# Design review: a minibinder against a bacterial DUF1360 protein

The target was a bacterial DUF1360 domain-containing protein.

Target sequence: MESAWYGLLLGALAVWRVSHLVHAEDGPWDMVARLRGAAGDGMAGRTMDCFYCLSLWIAAPVAAPLATGWLHFFLLWPALSGAAILMERAHAALGPEEH

Starting binder: PPKEKAREEFADAVFLLAMAATFKFVSEVMTIKEEVAEKAEELSEEEREELEEEAERTITSLTIEPAAYHIAAILSVIIYAEALDN

Predicted structure:
Amino acid sequence: MESAWYGLLLGALAVWRVSHLVHAEDGPWDMVARLRGAAGDGMAGRTMDCFYCLSLWIAAPVAAPLATGWLHFFLLWPALSGAAILMERAHAALGPEEH
Amino acid sequence: PPKEKAREEFADAVFLLAMAATFKFVSEVMTIKEEVAEKAEELSEEEREELEEEAERTITSLTIEPAAYHIAAILSVIIYAEALDN
Repeated sequence: MESAWYGLLLGALAVWRVSHLVHAEDGPWDMVARLRGAAGDGMAGRTMDCFYCLSLWIAAPVAAPLATGWLHFFLLWPALSGAAILMERAHAALGPEEH
Repeated sequence: PPKEKAREEFADAVFLLAMAATFKFVSEVMTIKEEVAEKAEELSEEEREELEEEAERTITSLTIEPAAYHIAAILSVIIYAEALDN
């Protein structure tokens, strides 16, 4: 209970980090890049190309351990996704190469 | 069907299975948490803490199966796609 804010922050950062890895990075041994190429233009590939969609899927398993019930889960799940999206937009805005 | 379409269809099938595994994990965790919340109302604070610690250990152990499945799914998709190129 007293670490509820810590869990939220940690969860949101974890969702963002994993979503960014899957969406934009190559990963260890280029595995993520290879997976993205293998997925192509299918359902899986479109999900990997859509950060908003991806963050939502990744937020679900992160939210479940943090929630204290179904009501809390259904609020927390989209909240973590939204936090990750805001972090991604802030990350992009801080980049010096946005010209 | 072209190799590219076969690759995409296999990846989509594996993706749907991975999504199902994710939702199964979520359902299992929420079931445990609801059960703990009901039992906790009848317990002393000391007993409640012990129940919650046991639940946390159970939830942690539940992460192993879906994690292993997702790793296997990723490798399967990559291996299949690269085998088609040979």

All structures and changes in binding described here were predicted by computation, not measured.

## 1. Valine in place of Ala67

The first round put valine in place of the binder's Ala67, a second-helix residue with no stable target contact. The variant was predicted to bind about as strongly as its parent, the starting design. Val67 also made no lasting contact, which probably explained the indifference, and the swap was dropped.

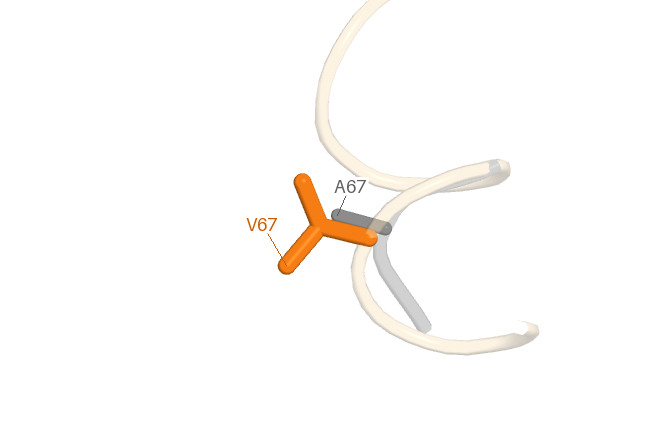
Valine (orange) in place of Ala67 (gray), with no target residue (blue in the close-ups) near enough to draw. Only one of the repeated predictions is pictured each time, with dashes for its possible hydrogen bonds; the description keeps to bonds found in a majority of the models.

## 2. Asparagine in place of Pro66

Asparagine went in place of the neighboring Pro66, which likewise had no persistent partner on the target. The swap was expected to improve binding, and the variant became the parent. Asn66 grazed target Pro61, while binder Lys33 gained a hydrogen bond to the backbone of target Ala64. Proline cannot donate a helical hydrogen bond, so removing it may have helped the binder settle.

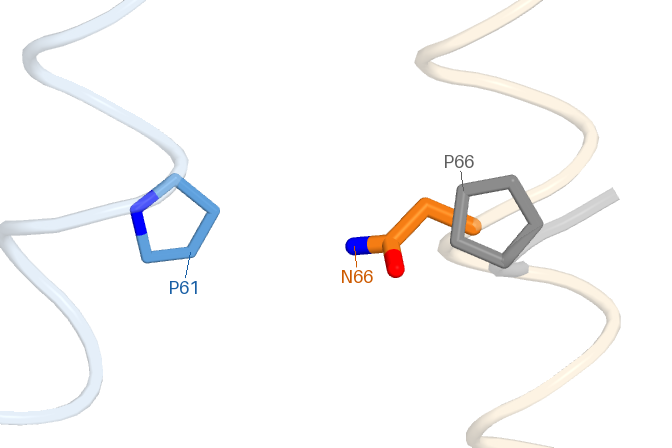
Asparagine in place of Pro66, with target Pro61.

## 3. Methionine in place of Ala81, aspartate in place of Glu82

Late in the binder's second helix, Ala81 rested against target Ala38, and Glu82 formed a salt bridge with target Arg34. Where methionine and aspartate replaced them, predicted affinity slipped, and the parent was kept. Asp82 preserved the bridge and Met81 reached both target residues, but binder Ile78 lost contact with target Arg34 and Leu35. Either the added bulk or the shorter acid could have shifted the helix.

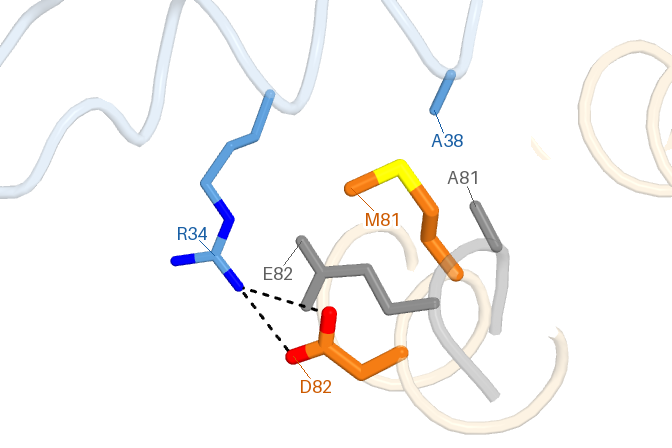
Methionine in place of Ala81 and aspartate in place of Glu82, with target Arg34 and Ala38.

## 4. Leucine in place of Glu34

Glu34, on the binder's first helix, made a hydrogen bond to target Trp70. With the parent as the baseline, leucine in its place kept modelled affinity about level and was not adopted. Leu34 only brushed the tryptophan, suggesting that the lost bond had been worth little.

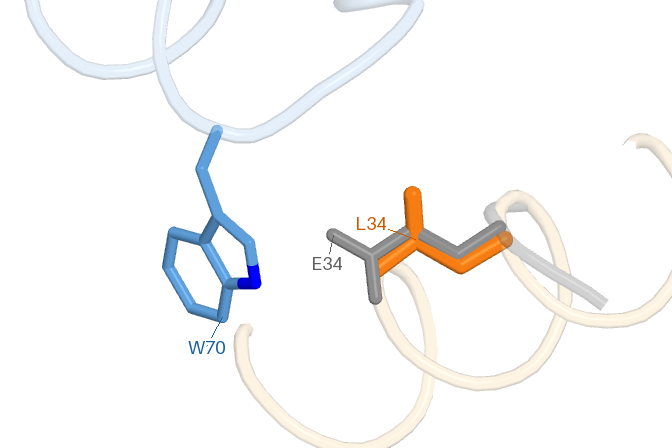
Leucine in place of Glu34, with target Trp70.

## 5. Lysine in place of Asp12

Asp12, on the binder's first helix, lay against target Gly42 and Met43 and hydrogen-bonded to the backbone of Met43 and Ala44. The predicted outcome of lysine in its place was a loss of binding, so the aspartate stayed.

Lys12 touched only Met43 and made neither bond. Binder Glu8 and Ala11 also parted from target Gly40 and Ala39, respectively. Met43 and Ala44 began a target helix, where exposed backbone NH groups would be likely to suit a carboxylate better than a positive amine.

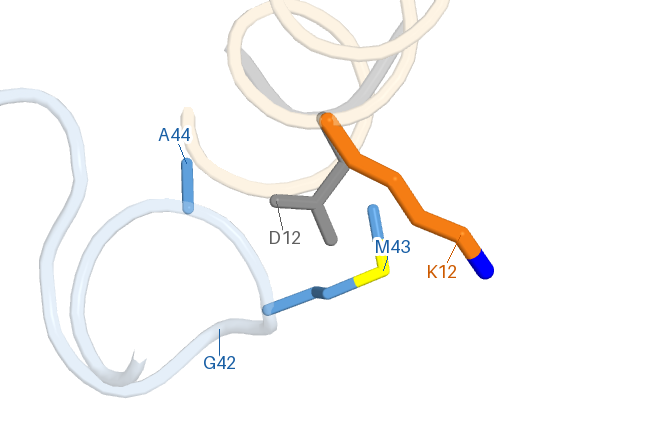
Lysine in place of Asp12, with target Gly42, Met43 and Ala44.

## 6. Tyrosine in place of Glu34

This round put tyrosine in place of binder Glu34, the hydrogen-bond partner of target Trp70. The variant was computed to bind about as well as the parent, which was retained. Tyr34 found no stable contact, and binder Lys33 no longer packed against target Ala67. As with leucine, the result implied that Glu34 contributed little.

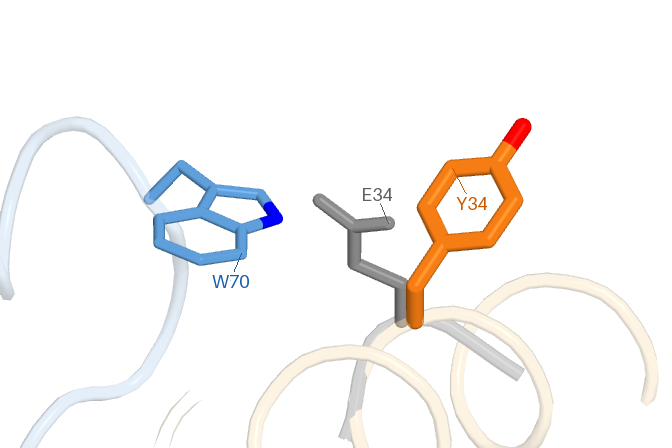
Tyrosine in place of Glu34, with target Trp70.

## 7. Histidine in place of Asp12

Histidine was tried in place of binder Asp12, which capped the target helix at Met43 and Ala44. The swap was expected to weaken binding greatly and was discarded. His12 touched Met43 without either backbone bond, and binder Ala11, Leu16 and Lys33 lost their packing against target Ala39, Met43 and Ala67, respectively. Both replacements thus pointed to a need for a compact hydrogen-bond acceptor, with the rigid ring perhaps harder to accommodate than flexible lysine.

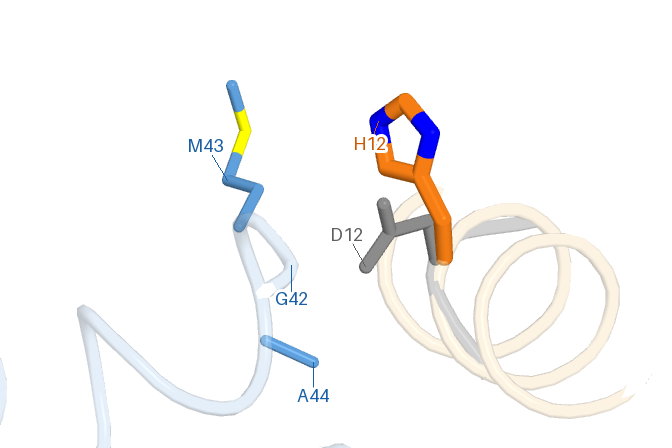
Histidine in place of Asp12, with target Gly42, Met43 and Ala44.

## 8. Tyrosine in place of Lys33

From the binder's first helix, Lys33 hydrogen-bonded to the backbone of target Ala64, Pro65 and Ala67 and leaned on the latter two. Where tyrosine took its place, predicted affinity was roughly preserved, and the parent stood. Tyr33 kept the bond to Pro65 and lay against target Ala67 and Thr68, while binder Phe25 gained contact with Ala64. The new packing may have offset the two missing bonds.

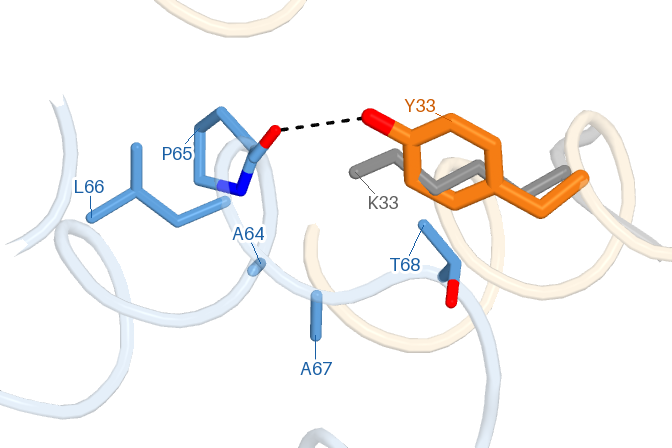
Tyrosine in place of Lys33, with target Ala64, Pro65, Leu66, Ala67 and Thr68.

## 9. Isoleucine in place of Phe25, valine in place of Ile78

Phe25, on the binder's first helix, covered target Pro61 and Pro65, while Ile78, on the second, met target Met31, Arg34 and Leu35. Relative to the parent, isoleucine and valine in their places lowered computed affinity, and neither was kept. Val78 retained all three partners, whereas Ile25 had no lasting contact. Loss of the aromatic ring against the prolines was the likelier cause, although the swaps were not tested separately.

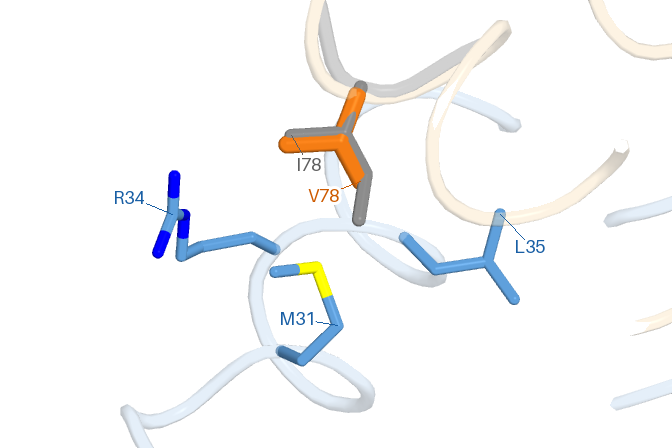
Valine in place of Ile78, with target Met31, Arg34 and Leu35.

## 10. Lysine in place of Ala13

Lysine went in place of Ala13, a residue of the binder's first helix with no consistent target contact. The predicted outcome for engagement of the target was an improvement, and this variant became the parent. Lys13 made no stable contact either, so the contacts did not explain the gain.

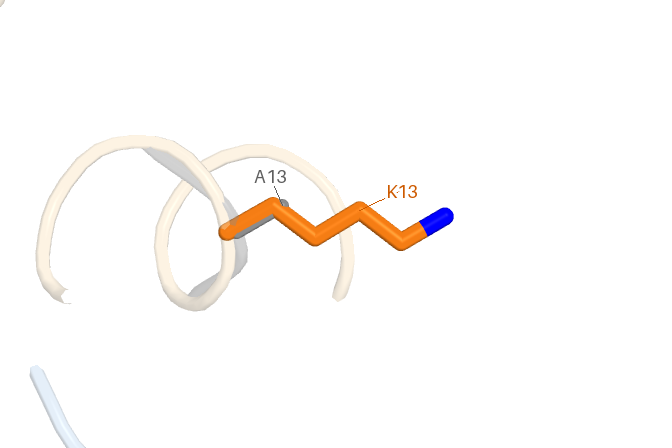
Lysine in place of Ala13, with no target residue close enough to draw.

## 11. Phenylalanine in place of Ala81

This round put phenylalanine in place of binder Ala81, which sat against target Ala38. The variant was predicted to bind far less strongly than the parent and was set aside. Phe81 still touched only Ala38, and binder Glu8 lost its packing against target Asp41. Two facing alanines allow helices to approach closely, and the ring probably obstructed that fit, as methionine may have done in round 3.

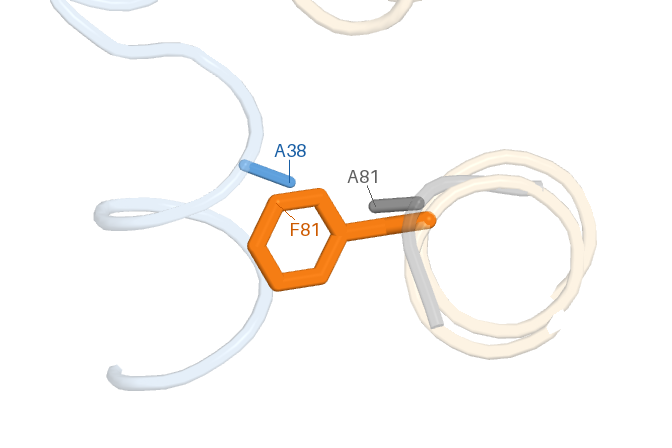
Phenylalanine in place of Ala81, with target Ala38.

## 12. Alanine in place of Val26, proline in place of Glu34

On the binder's first helix, Val26 nestled among target Ala64, Trp70 and Phe73, and Glu34 bonded to Trp70. Alanine and proline in their places were expected to weaken binding sharply, and the parent was unchanged.

Ala26 reached only Phe73, and Pro34 had no stable partner. Contacts shifted along the helix: target Trp57 met binder Phe15 instead of Phe23, and target Ala64 lost both its contact with binder Val29 and its bond to Lys33. An underfilled hydrophobic patch, a helix distorted by proline, or both could have been responsible.

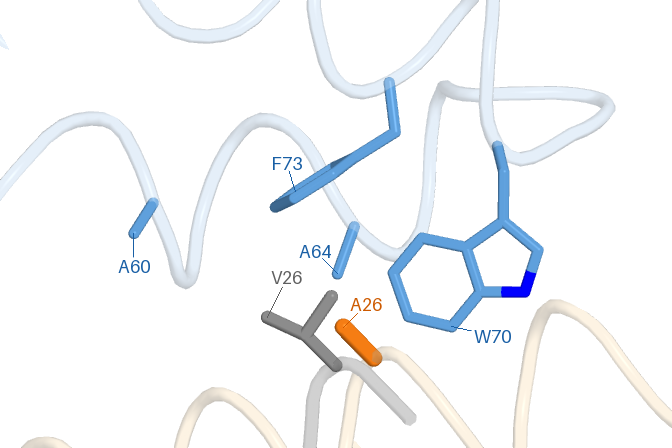
Alanine in place of Val26, with target Ala60, Ala64, Trp70 and Phe73.

## 13. Histidine in place of Phe15, arginine in place of Lys33

Phe15, on the binder's first helix, packed against target Met43, Ala44 and Thr47, while binder Lys33 bonded to the target backbone around Pro65. Where histidine and arginine replaced them, predicted affinity fell steeply, and both were dropped. The variant could not be placed reliably on the target, leaving its contacts unknown. Since position 33 had tolerated tyrosine, suspicion fell on the more polar ring at 15, though arginine could not be cleared.

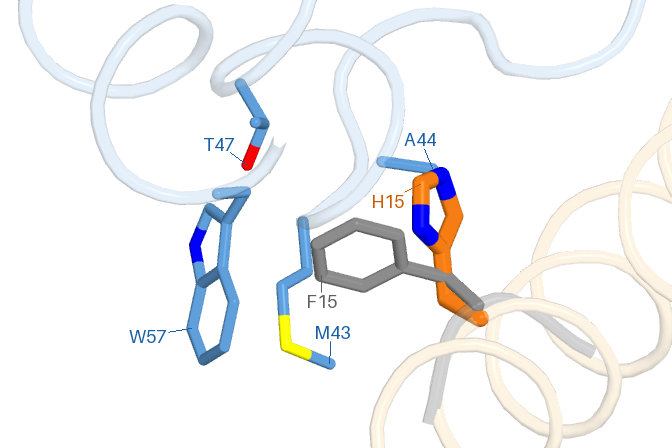
Histidine in place of Phe15, overlaid on the parent's pose, with target Met43, Ala44, Thr47 and Trp57.

## 14. Glycine in place of Pro1, leucine in place of Ala18

Neither Pro1, at the binder's amino terminus, nor Ala18, in its first helix, had a lasting target contact. Against the parent, glycine and leucine in their places raised modelled affinity, and both were carried forward. Neither new residue engaged the target consistently, but binder Val26 gained contact with target Ala60. Leu18 may have adjusted the seating of the helix, although the gain could not be assigned to either swap.

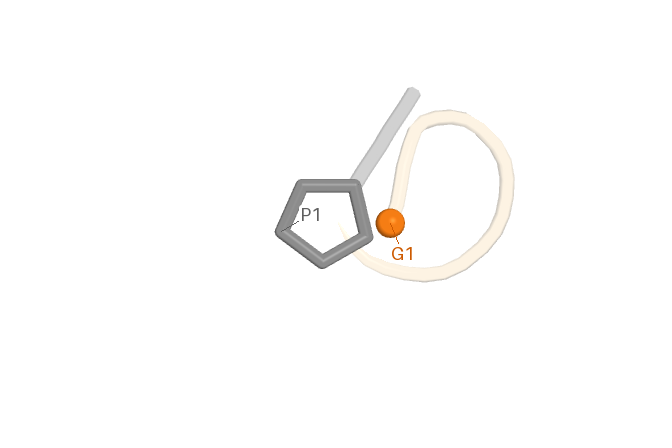
Glycine in place of Pro1, with no target residue near enough to show.

## 15. Leucine in place of Ala11

Ala11, on the binder's first helix, rested on target Ala39. The computed outcome of leucine in its place was a large loss of binding, so the alanine remained. Leu11 spread across target Ala38, Ala39 and Ala44, while binder Ile78 lost contact with target Arg34. Despite touching more of the target, the larger side chain probably acted as a wedge in a closely fitted region.

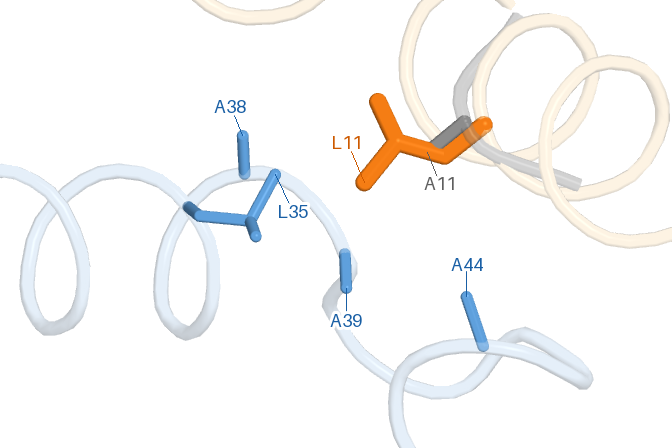
Leucine in place of Ala11, with target Leu35, Ala38, Ala39 and Ala44.

## 16. Glutamate in place of Asn66

Glutamate went in place of binder Asn66, which lightly touched target Pro61. The variant was predicted to bind less strongly than the parent and was not kept. Glu66 had no stable contact. Binder Glu8 lost its packing and backbone bond with target Gly42, instead touching target Gly40 and lying near the similarly charged Asp41. The gain in round 2 may therefore have involved more than removing proline, with a neutral residue better suited than an acid to this nonpolar stretch of target.

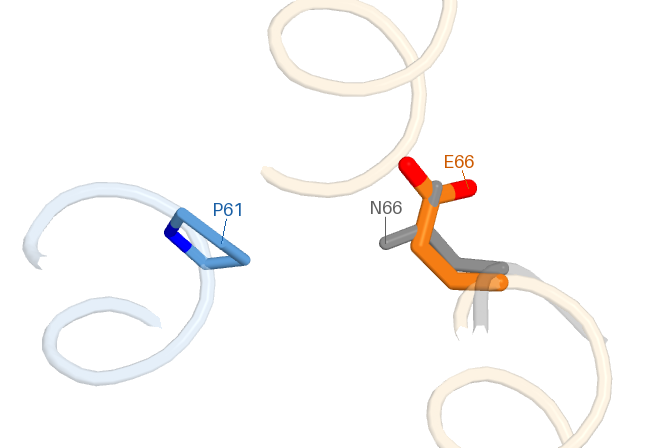
Glutamate in place of Asn66, with target Pro61.

## 17. Methionine in place of Arg7, tyrosine in place of Thr63

Arg7, on the binder's first helix, lay against target Ala38, and Thr63, on the second, skimmed target Pro65. Methionine and tyrosine in their places were expected to weaken binding, and the parent was retained. Met7 still met Ala38, while Tyr63 packed against Pro65 and added a hydrogen bond to the backbone of target Pro61. These contacts did not account for the loss or single out either swap.

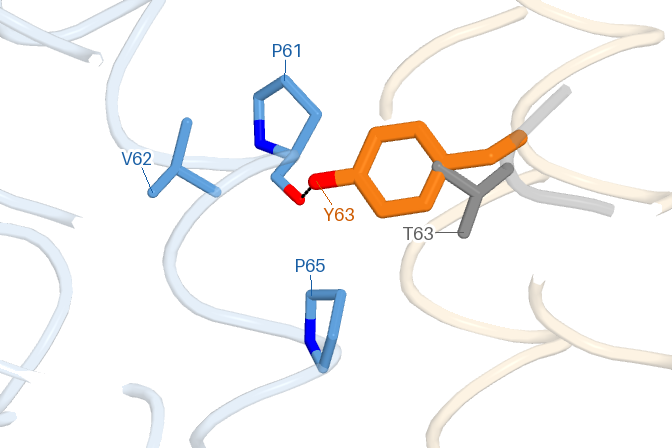
Tyrosine in place of Thr63, with target Pro61, Val62 and Pro65.

## 18. Glutamine in place of Ile78, phenylalanine in place of Ala81

Binder Ile78 contacted target Met31, Arg34 and Leu35, and binder Ala81 faced target Ala38. Where glutamine and phenylalanine replaced them, predicted affinity dropped markedly, and neither was adopted. Gln78 touched only Met31, bonding to its backbone, and Phe81 met Leu35 and Ala38. Binder Ile74 and Leu75 lost contact with Leu35 and Met31, respectively. Phe81 alone had caused a large predicted loss in round 11, so any further cost from the polar glutamine remained uncertain.

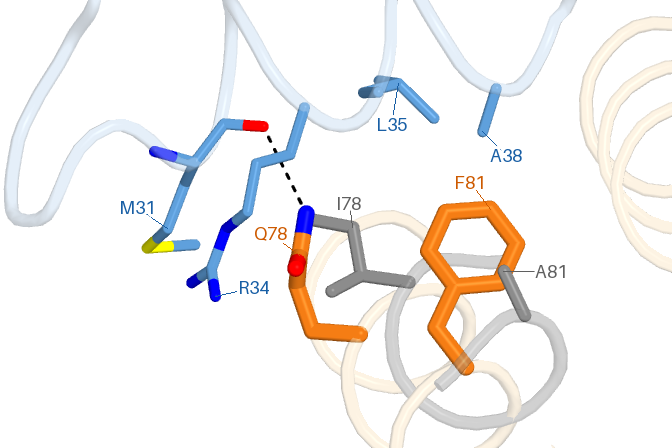
Glutamine in place of Ile78 and phenylalanine in place of Ala81, with target Met31, Arg34, Leu35 and Ala38.

## The resulting design

The best design came from round 14. It carried glycine in place of Pro1, lysine in place of Ala13, leucine in place of Ala18 and asparagine in place of Pro66. It was predicted to bind far better than the starting design, and its interface was modelled with confidence.

Final binder: GPKEKAREEFADKVFLLLMAATFKFVSEVMTIKEEVAEKAEELSEEEREELEEEAERTITSLTIENAAYHIAAILSVIIYAEALDN

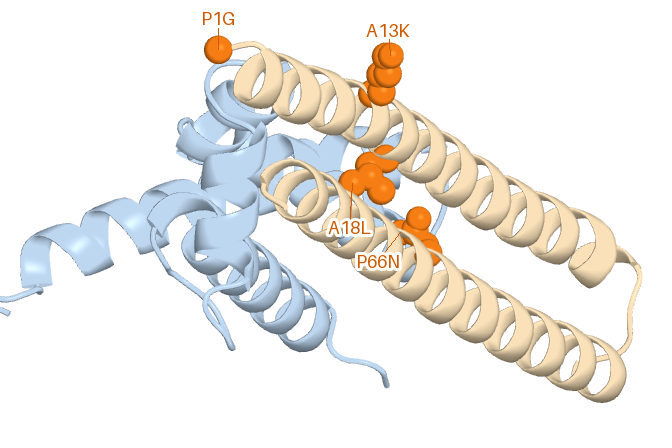
The whole final complex, with the target pale blue, the binder pale orange and the side chains that differ from the start as orange spheres.

## What this target wants from a binder

The predictions favored a largely hydrophobic face built from two helices. On the first, binder Phe15 covered target Met43, Ala44 and Thr47, binder Phe25 lay on target Pro61 and Pro65, and binder Val26 filled the patch around target Trp70 and Phe73. On the second, Ile78 and its aliphatic neighbors covered target Met31 and Leu35. Smaller or more polar residues at these four binder positions fared worse, though always in paired swaps. Binder Met19 and Phe23, against target Trp57, and binder Met30, against target Trp70 and Phe73, were never varied.

Single swaps gave the clearest preferences: aspartate at binder position 12 to cap the target helix, and alanine at 11 and 81 for a close approach to target Ala39 and Ala38. Position 33 accepted lysine or tyrosine, both bonding to the target backbone, and position 34 tolerated leucine or tyrosine. Glutamate at 82 supplied a salt bridge to target Arg34.

The predictions argued against bulk at 11 or 81, loss of the carboxylate at 12, and proline or glutamate at 66. Extra contacts alone did not ensure a gain. Every predicted improvement came from keeping the main interface residues and changing positions that touched the target lightly, if at all.